The target was an HTH luxR-type domain-containing protein from Enterobacterales.

Target sequence: MLNSFQSWPLRSLFPELSESQFRAAALYALGTSNREAASICCITESAIKKHLARSREALGLEDLASLRTLFNCRMLAGLYATIAELPSKSNPAVLSAV

Starting antibody Fv, with VH and VL each numbered sequentially: VH: QVQLVQSGAEVKKPGSSVKVSCKASGGTLSDSVISWVRQAPGQGLEWMGWIDLDDGQTNYAQKFQGRVIITADESSNTAYMELNSLKSEDTAVYYCAKDLDPDDTDDDDTDGLAMAIWGQGTMVTVSS VL: DIVLTQTPLSLPVSLGDQASISCRSSQSVADIFGETLLHWYLQKPGQSPKLLIYKVSNRFSGVPDRFSGSGSGTDFTLKISRVEAEDLGVYFCSQVTRNPTITFGAGTKLELK

Backbone model:
Amino acid sequence: MLNSFQSWPLRSLFPELSESQFRAAALYALGTSNREAASICCITESAIKKHLARSREALGLEDLASLRTLFNCRMLAGLYATIAELPSKSNPAVLSAV
Amino acid sequence: QVQLVQSGAEVKKPGSSVKVSCKASGGTLSDSVISWVRQAPGQGLEWMGWIDLDDGQTNYAQKFQGRVIITADESSNTAYMELNSLKSEDTAVYYCAKDLDPDDTDDDDTDGLAMAIWGQGTMVTVSS
Amino acid sequence: DIVLTQTPLSLPVSLGDQASISCRSSQSVADIFGETLLHWYLQKPGQSPKLLIYKVSNRFSGVPDRFSGSGSGTDFTLKISRVEAEDLGVYFCSQVTRNPTITFGAGTKLELK
């Protein structure tokens, strides 16, 4: 439906990853099995496993559980930063009045 | 430079089987996906299946499920396609093809089973 | 099942002309990331197919820049900016879908007038 997952701003949170590595890491972080991720991406399970291993290495991580944690933490922090930069119609004027 | 060399032409009778070989030279098939594609005389291309040499996993087109067996022998750097219960409609040129390597592209994103390197083709004729 | 419809089936040209070949899929198969696995091949007479364009618009190594691919959704186009004699032959599109499986179009023959 929307291009938000592929382009701006969420893709830029992972400059270390290639496009294929980002796709695999994103699906893994969502809890998708390697078989299901391979089906979604129209690639082999072997390719998914390689992309996950290379994502872990590119991010300097020791295991896939750390990959999921880092991916989700960056995503949440990035979403939070984006929300905080929205126009603050409810915040600045109230704080200044006090 | 990787090249794929296929076995020679074959003439077969209906009901028999054929096994076509596809040997890589100038490189390895390891970690490659090898597809098999056929082309009947004067017709278009028809995908039959692939094998992922990293784990030996295969996938076959529904039309050929139950008749085709795709295998590989990494020690001889060779993939094979066996088609059973041959009919006259199976008369075609059979190709093997290898997917992209990272070195074949500028962007390292080689997913998608694009068939980058093709064998020369093997003519299989099925006649009485 | 994905059906790829190529038009025209035959495209007569003069050398130096621009050529445009269409591939239309029966349904969109872009993944949730927007990636579309549509590829283009050229088969010259008596030869094996050769890869030209992968994933809609990426030229394979050694393919001249007169070849370009574009499209989205269900409609895809291969363009040749100035046709040369070595470009003559049959052009096939293909699309990769789940599990993954591969489908080819019927081909477009690029030939001299």
């Amino acid at each position: 439906m929307l291009n938000s997952f592929q382009s701006w701003p969420l893709r830029s949170l992972f400059p270390e990853l290639s496009e294929s590595q980002f796709r695999a890491a994103a699906l893994y972080a969502l809890g998708t099995s390697n078989r299901e991720a391979a089906s979604i991406c129209c690639i082999t399970e072997s390719a998914i496993k390689k992309h996950l291993a290379r994502s872990r290495e590119a991010l300097g991580l020791e295991d896939l559980a750390s990959l999921r944690t880092l991916f989700n933490c960056r995503m949440l922090a990035g979403l939070y930063a984006t929300i905080a930069e929205l126009p603050s119609k409810s915040n600045p004027a109230v704080l200044s009045a006090v | 430079q990787v090249q794929l060399v296929q076995s020679g032409a074959e003439v077969k009778k209906p009901g028999s089987s054929v096994k076509v070989s596809c040997k890589a030279s100038g490189g390895t098939l390891s970690d490659s996906v090898i597809s098999w594609v056929r082309q009947a005389p004067g017709q278009g291309l028809e995908w039959m299946g692939w094998i992922d040499l990293d784990d030996g996993q295969t996938n076959y087109a529904q039309k050929f499920q139950g008749r085709v067996i795709i295998t590989a022998d990494e020690s001889s750097n060779t993939a094979y396609m066996e088609l059973n219960s041959l009919k006259s409609e199976d008369t075609a040129v059979y190709y093997c093809a290898k997917d992209l390597d990272p070195d074949d592209t500028d962007d390292d994103d080689t997913d998608g089973l694009a068939m980058a390197i093709w064998g020369q083709g093997t003519m299989v004729t099925v006649s009485s | 099942d994905i059906v790829l419809t190529q038009t025209p089936l035959s495209l007569p040209v003069s050398l130096g002309d621009q050529a445009s070949i269409s591939c239309r899929s029966s349904q969109s198969v872009a993944d949730i990331f927007g990636e579309t696995l549509l590829h283009w091949y050229l088969q010259k007479p008596g030869q094996s197919p050769k890869l030209l364009i992968y994933k809609v618009s990426n030229r394979f190594s050694g393919v001249p820049d007169r070849f370009s691919g574009s499209g989205s959704g269900t409609d895809f186009t291969l363009k040749i900016s100035r046709v040369e004699a070595e470009d003559l032959g049959v052009y096939f599109c293909s699309q990769v879908t789940r599990n993954p499986t591969i489908t080819f179009g019927a081909g477009t023959k690029l030939e001299l007038k």

All the structures and binding changes here came from computation, not measurement.

## Mutant 1

The VH D52T/VL G34Q variant was compared with the starting design, and its predicted binding was judged about equivalent. In CDR-H2, threonine still touched target Thr44 but lacked the aspartate's hydrogen bond. In CDR-L1, the new glutamine reached target Cys42. Loss and gain may have cancelled, and the start remained the running best.

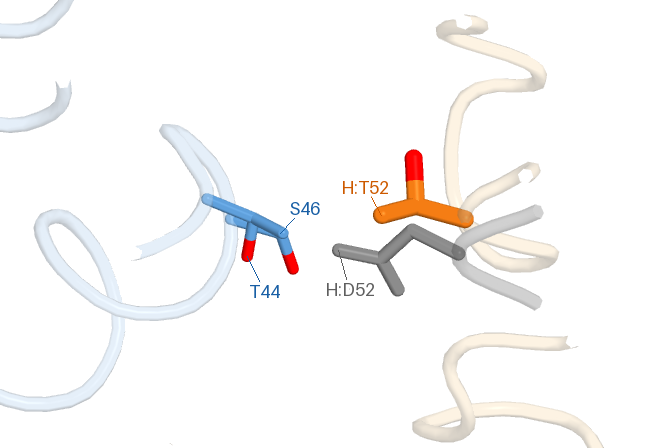
VH D52T near target Thr44 and Ser46, with the old side chain gray, the new one orange and target residues blue. Dashes in these pictures mark polar contacts in a single prediction; only those that persist from model to model count as bonds in the text.

## Mutant 2

As for VH D31F/VL G34L/VL E35D, it was predicted to bind much like the running best and was set aside. In a shifted pose, VL Leu34 lay against target Cys41 and Cys42, while VH Phe31 found no lasting partner. The shorter acid, VL Asp35, preserved the salt bridge to target Arg23.

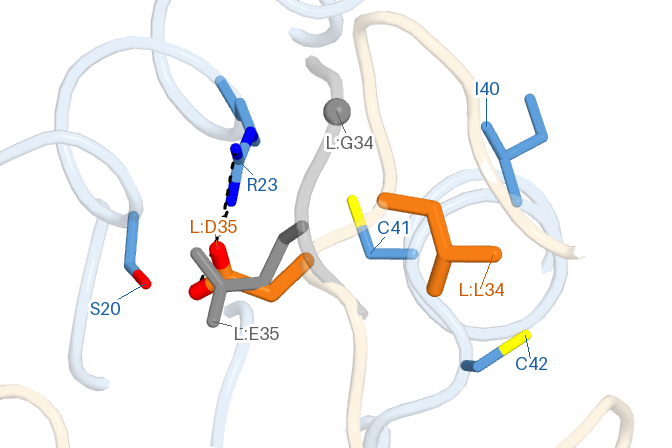
VL G34L/E35D near target Arg23, Cys41 and Cys42, with the old binder overlaid on the new pose.

## Mutant 3

If I had to sum up the prediction for VL E35Q in a word, it'd be better. This CDR-L1 residue traded its salt bridge with target Arg23 for a hydrogen bond, and VH Asp111 took up a bridge to that arginine. With CDR-H3 acids nearby, a neutral partner may have suited the site better. This became the running best.

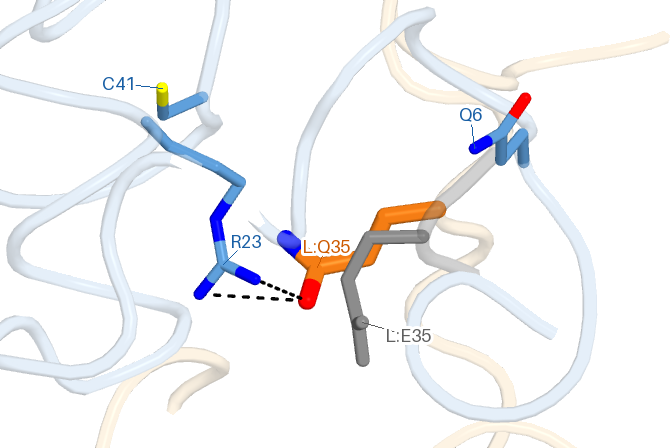
VL E35Q with target Gln6, Arg23 and Cys41.

## Mutant 4

With VL D31E/F33G, predicted binding came out far weaker than for the running best. VL Asp31 had touched target Ile40, and VL Phe33 had nestled against target Trp8, Arg23, Ala26 and Leu27. The mutant could not be placed reliably. I suspect the missing ring, although the edits were not separated here.

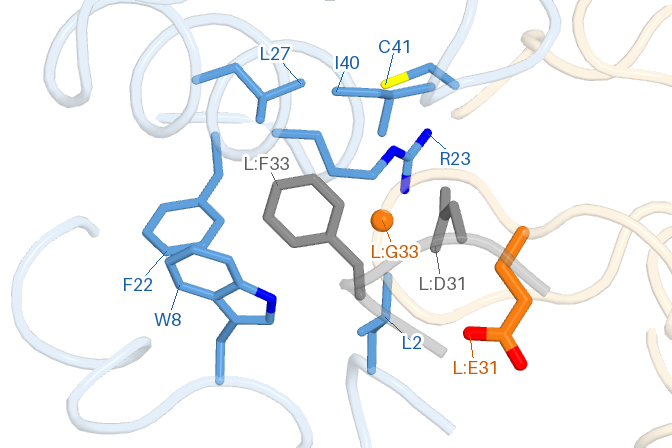
VL D31E/F33G overlaid on the earlier pose, near target Trp8, Arg23, Leu27 and Ile40.

## Mutant 5

With VH D54K/VL F33H, the binder was expected to bind less tightly. VH Lys54 lost the aspartate's hydrogen bond to target Ser46, and the more polar VL His33 no longer reached target Trp8 or Ala26. The pose moved, and salt bridges to target Arg23 and Lys50 disappeared. Either edit could have been responsible.

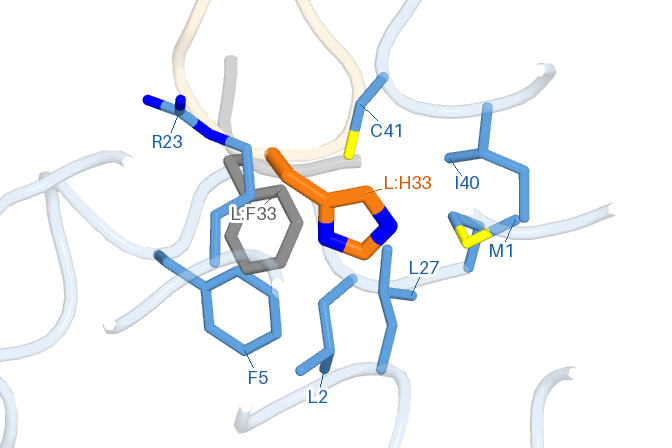
VL F33H with target Phe5, Arg23 and Leu27.

## Mutant 6

The VH D109T/VH D111S/VL D31E variant was weighed against the running best, and its computed binding was judged worse. Both CDR-H3 aspartates had paired with target Arg23, and VH Asp111 had also hydrogen-bonded to target His51. In a shifted pose, their neutral replacements held nothing steadily, suggesting that the acids mattered. However, VL Glu31 also sat more loosely against target Ile40.

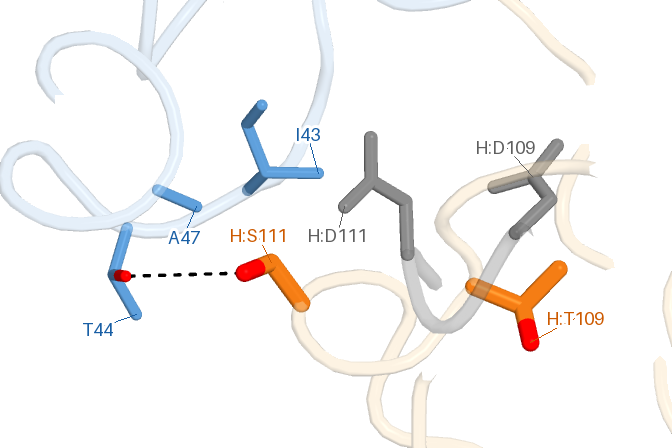
VH D109T/D111S with target Ile43, Thr44 and Ala47, the old binder overlaid on the new pose.

## Mutant 7

Regarding VL F33T, the prediction was a looser hold on the target. Threonine stayed against target Arg23 and made a backbone hydrogen bond with target Phe5, but gave up the ring's contacts with target Trp8, Ala26 and Leu27. This lone edit suggested that the patch needed a large nonpolar side chain.

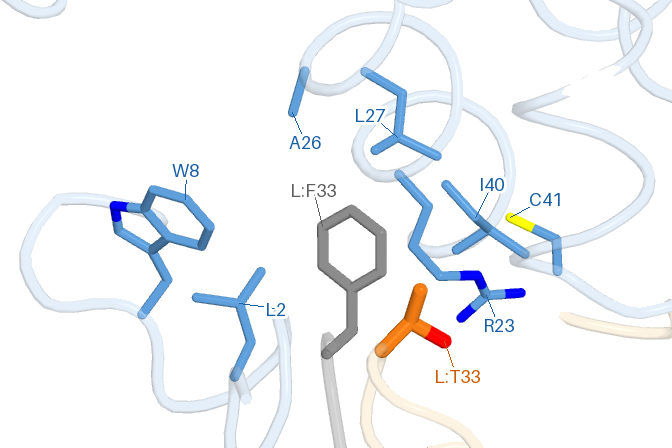
VL F33T with target Trp8, Arg23, Ala26 and Leu27.

## Mutant 8

In a word, the prediction for VH L113M/VL T97S was better. In CDR-H3, leucine had made no lasting contact, whereas the longer, flexible methionine reached target Ile43. VL position 97 only grazed target Cys42 before and after. Methionine seemed the likelier contributor, and both edits entered the running best.

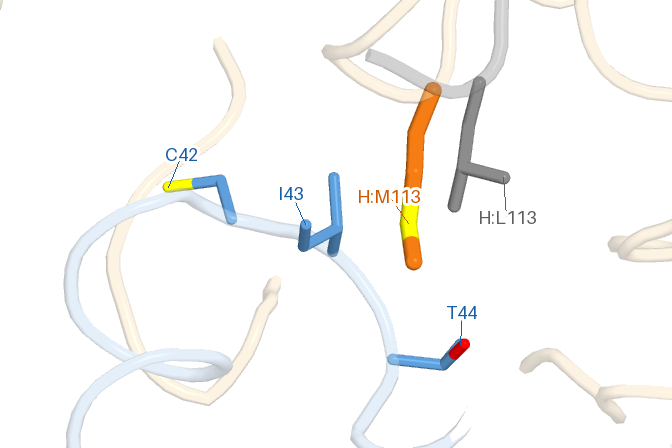
VH L113M with target Cys42, Ile43 and Thr44.

## Mutant 9

With VL F60A/P100S, modelled binding came out weaker than for the running best. In CDR-L3, serine kept contact with target Cys42 but exchanged proline's packing against target Ile43 for a hydrogen bond to its backbone. VL position 60 had no steady target contact either way, though removing its ring could have acted indirectly. The contacts did not settle the cause.

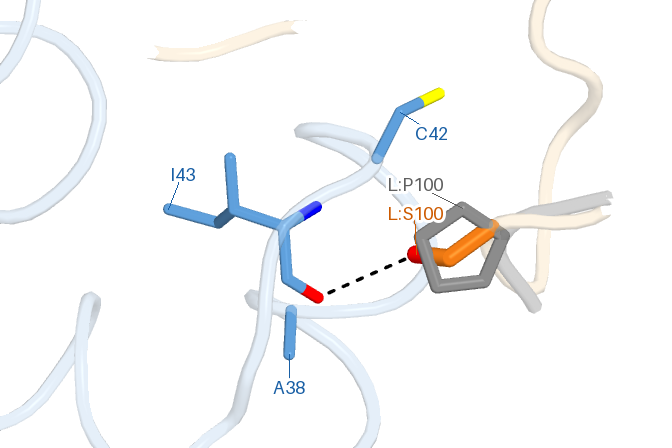
VL P100S with target Ala38, Cys42 and Ile43.

## Mutant 10

With VH D106G/VL N99G/VL P100S, the binder was expected to bind more tightly, and all three edits were carried forward. VL Gly99 added a backbone-to-backbone hydrogen bond with target Ser39, and VL Ser100 bonded to the backbones of target Ala38 and Ile43. Perhaps the neighboring glycine let serine settle better than in mutant 9.

VH position 106 stayed clear of the target, but VH Asp103 gained a salt bridge to target Lys50, while VH Asp31 and Asp109 lost their bridges. No single edit could be credited.

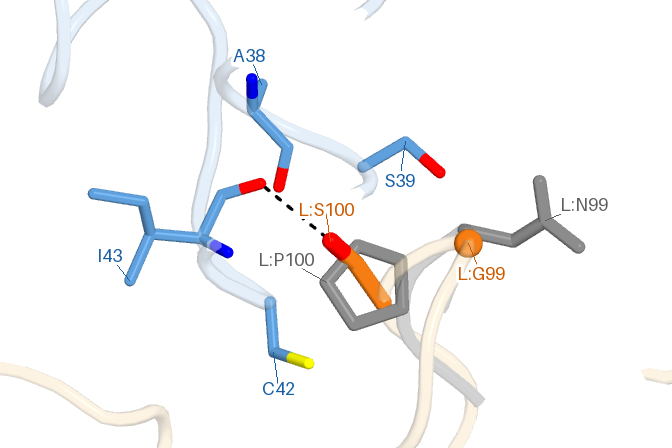
VL N99G/P100S with target Ala38, Ser39, Cys42 and Ile43.

## Mutant 11

The VH M113L/VL R98Y/VL S100P variant was set against the running best, and its predicted binding was judged worse. VH Leu113 fell short of target Ile43, VL Tyr98 could not replace arginine's salt bridge to target Glu36, and VL Pro100 lacked serine's hydrogen bonds. Each loss plausibly contributed.

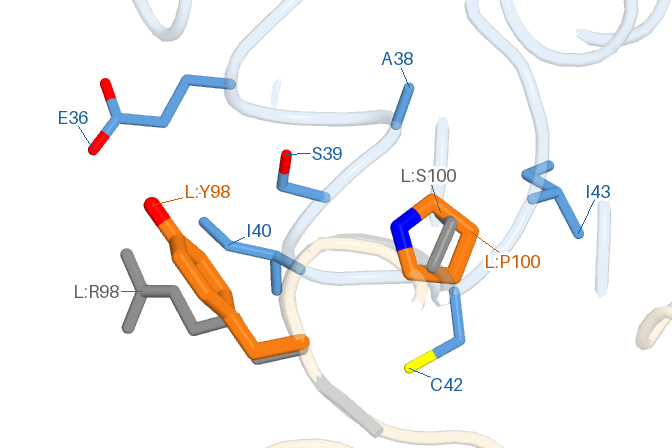
VL R98Y/S100P with target Glu36, Ala38, Ile40 and Ile43.

## Mutant 12

As for VH D108P, it was predicted to bind about as well as the running best and was not kept. Proline gave up a salt bridge to target Arg54 and a hydrogen bond to target Gln21. It retained the backbone bond to target Ser20 and rested against target Ser18 and Gln21, which may have compensated.

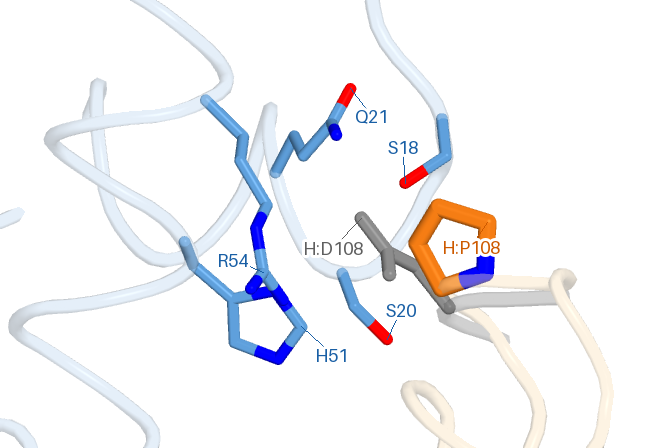
VH D108P with target Ser18, Ser20, Gln21, His51 and Arg54.

## Mutant 13

My word for the prediction on VH D52G/VL F33Y/VL V96L would be worse, and by a wide margin. VH Asp52 had hydrogen-bonded to target Thr44 and Ser46, VL Phe33 had covered the nonpolar patch, and VL Val96 had touched target Cys42. No trustworthy pose emerged, so I could not tell whether lost bonds, an added hydroxyl or extra bulk mattered most.

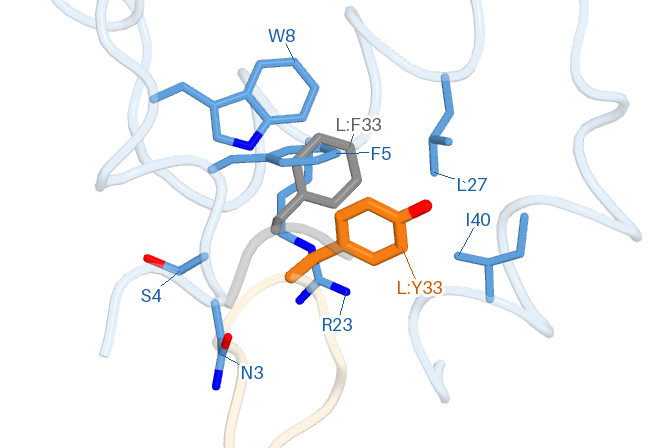
VL F33Y with target Phe5, Trp8, Arg23 and Leu27.

## Mutant 14

With VL L37F/G99D, computed binding came out far weaker than for the running best. VL Phe37 kept leucine's contact with target Cys42 and added target Cys41. But VL Asp99 lost glycine's bonds to target Ser39, and VL Ser100 let go of target Ala38. The charged side chain may have disturbed CDR-L3, or the larger ring may have crowded the site.

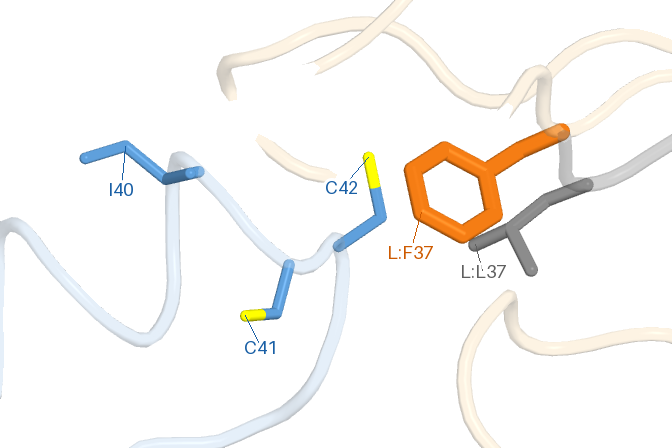
VL L37F with target Ile40, Cys41 and Cys42.

## Mutant 15

With VH D54A, the binder was expected to bind about as tightly, leaving the running best unchanged. Alanine merely brushed target Ser46, and the hydrogen bonds from VH Asp54 and Asp55 to that serine vanished. Those bonds apparently contributed little, or a new contact between VH Met113 and target Thr44 offset them.

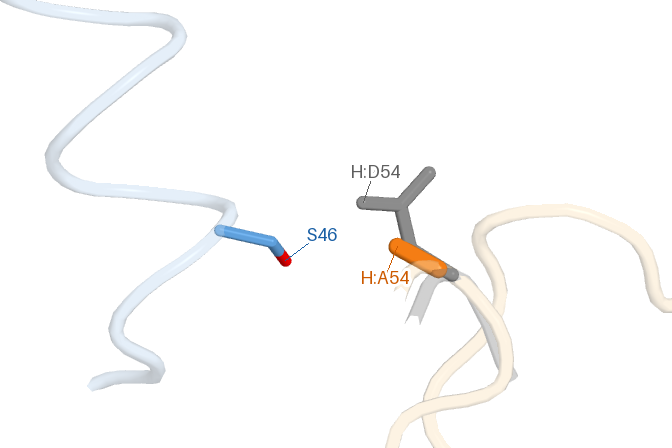
VH D54A with target Ser46.

## Mutant 16

The VL F33K variant was compared with the running best, and its predicted binding was judged far worse. Phenylalanine had lain against target Phe5, Trp8, Arg23, Ala26 and Leu27, whereas the lysine mutant had no dependable placement. A positive charge probably suited neither the nonpolar surface nor the arginine.

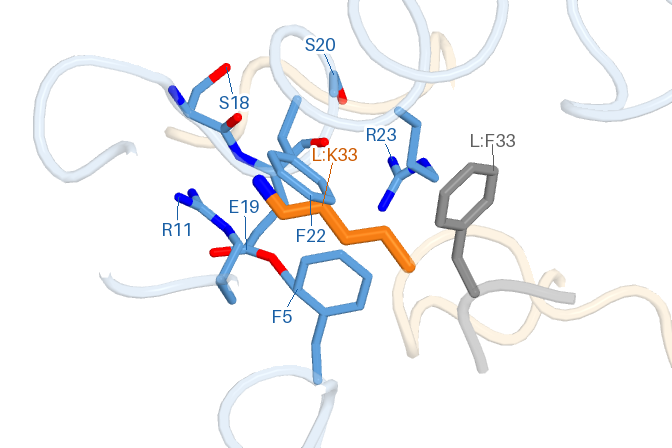
VL F33K overlaid on the earlier pose, near target Phe5, Phe22 and Arg23.

## What the predictions favored

The overall best was mutant 10, carrying VH D106G/L113M and VL E35Q/T97S/N99G/P100S. It was predicted to bind far better than the start, with moderate confidence in its modelled interface.

Final sequence: VH: QVQLVQSGAEVKKPGSSVKVSCKASGGTLSDSVISWVRQAPGQGLEWMGWIDLDDGQTNYAQKFQGRVIITADESSNTAYMELNSLKSEDTAVYYCAKDLDPDDTGDDDTDGMAMAIWGQGTMVTVSS VL: DIVLTQTPLSLPVSLGDQASISCRSSQSVADIFGQTLLHWYLQKPGQSPKLLIYKVSNRFSGVPDRFSGSGSGTDFTLKISRVEAEDLGVYFCSQVSRGSTITFGAGTKLELK

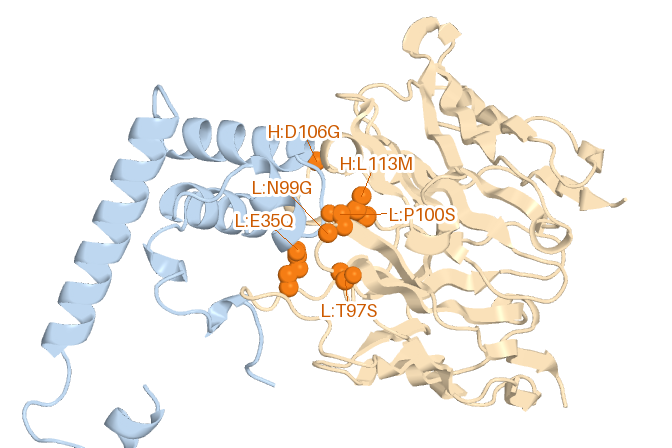
The whole final complex, with the target pale blue, the binder pale orange and side chains that differ from the start as orange spheres.

The clearest predicted preference was for phenylalanine at VL 33, against the target patch around Phe5, Trp8 and Leu27. Next to it, neutral glutamine was favored over glutamate at VL 35, facing target Arg23.

Along the target stretch from Glu36 to Ile43, the predictions favored VL Arg98 for a salt bridge, VL Gly99 with Ser100 for hydrogen bonds to the backbone, and VH Met113 for nonpolar reach, while VL Leu37 and Val96 flanked target Cys42. The favored design also kept aspartates at VH 52, facing target Thr44 and Ser46, and at VH 109 and 111, near target Ser20 and His51. These preferences rested on combined edits and were less certain. VH 54 tolerated alanine, and VH 108 tolerated proline.

Above all, the predictions argued against small, polar or charged residues at VL 33. More tentatively, they argued against removing the VH 109 and 111 acids together, or pairing a bulkier VL 37 with an acid at VL 99.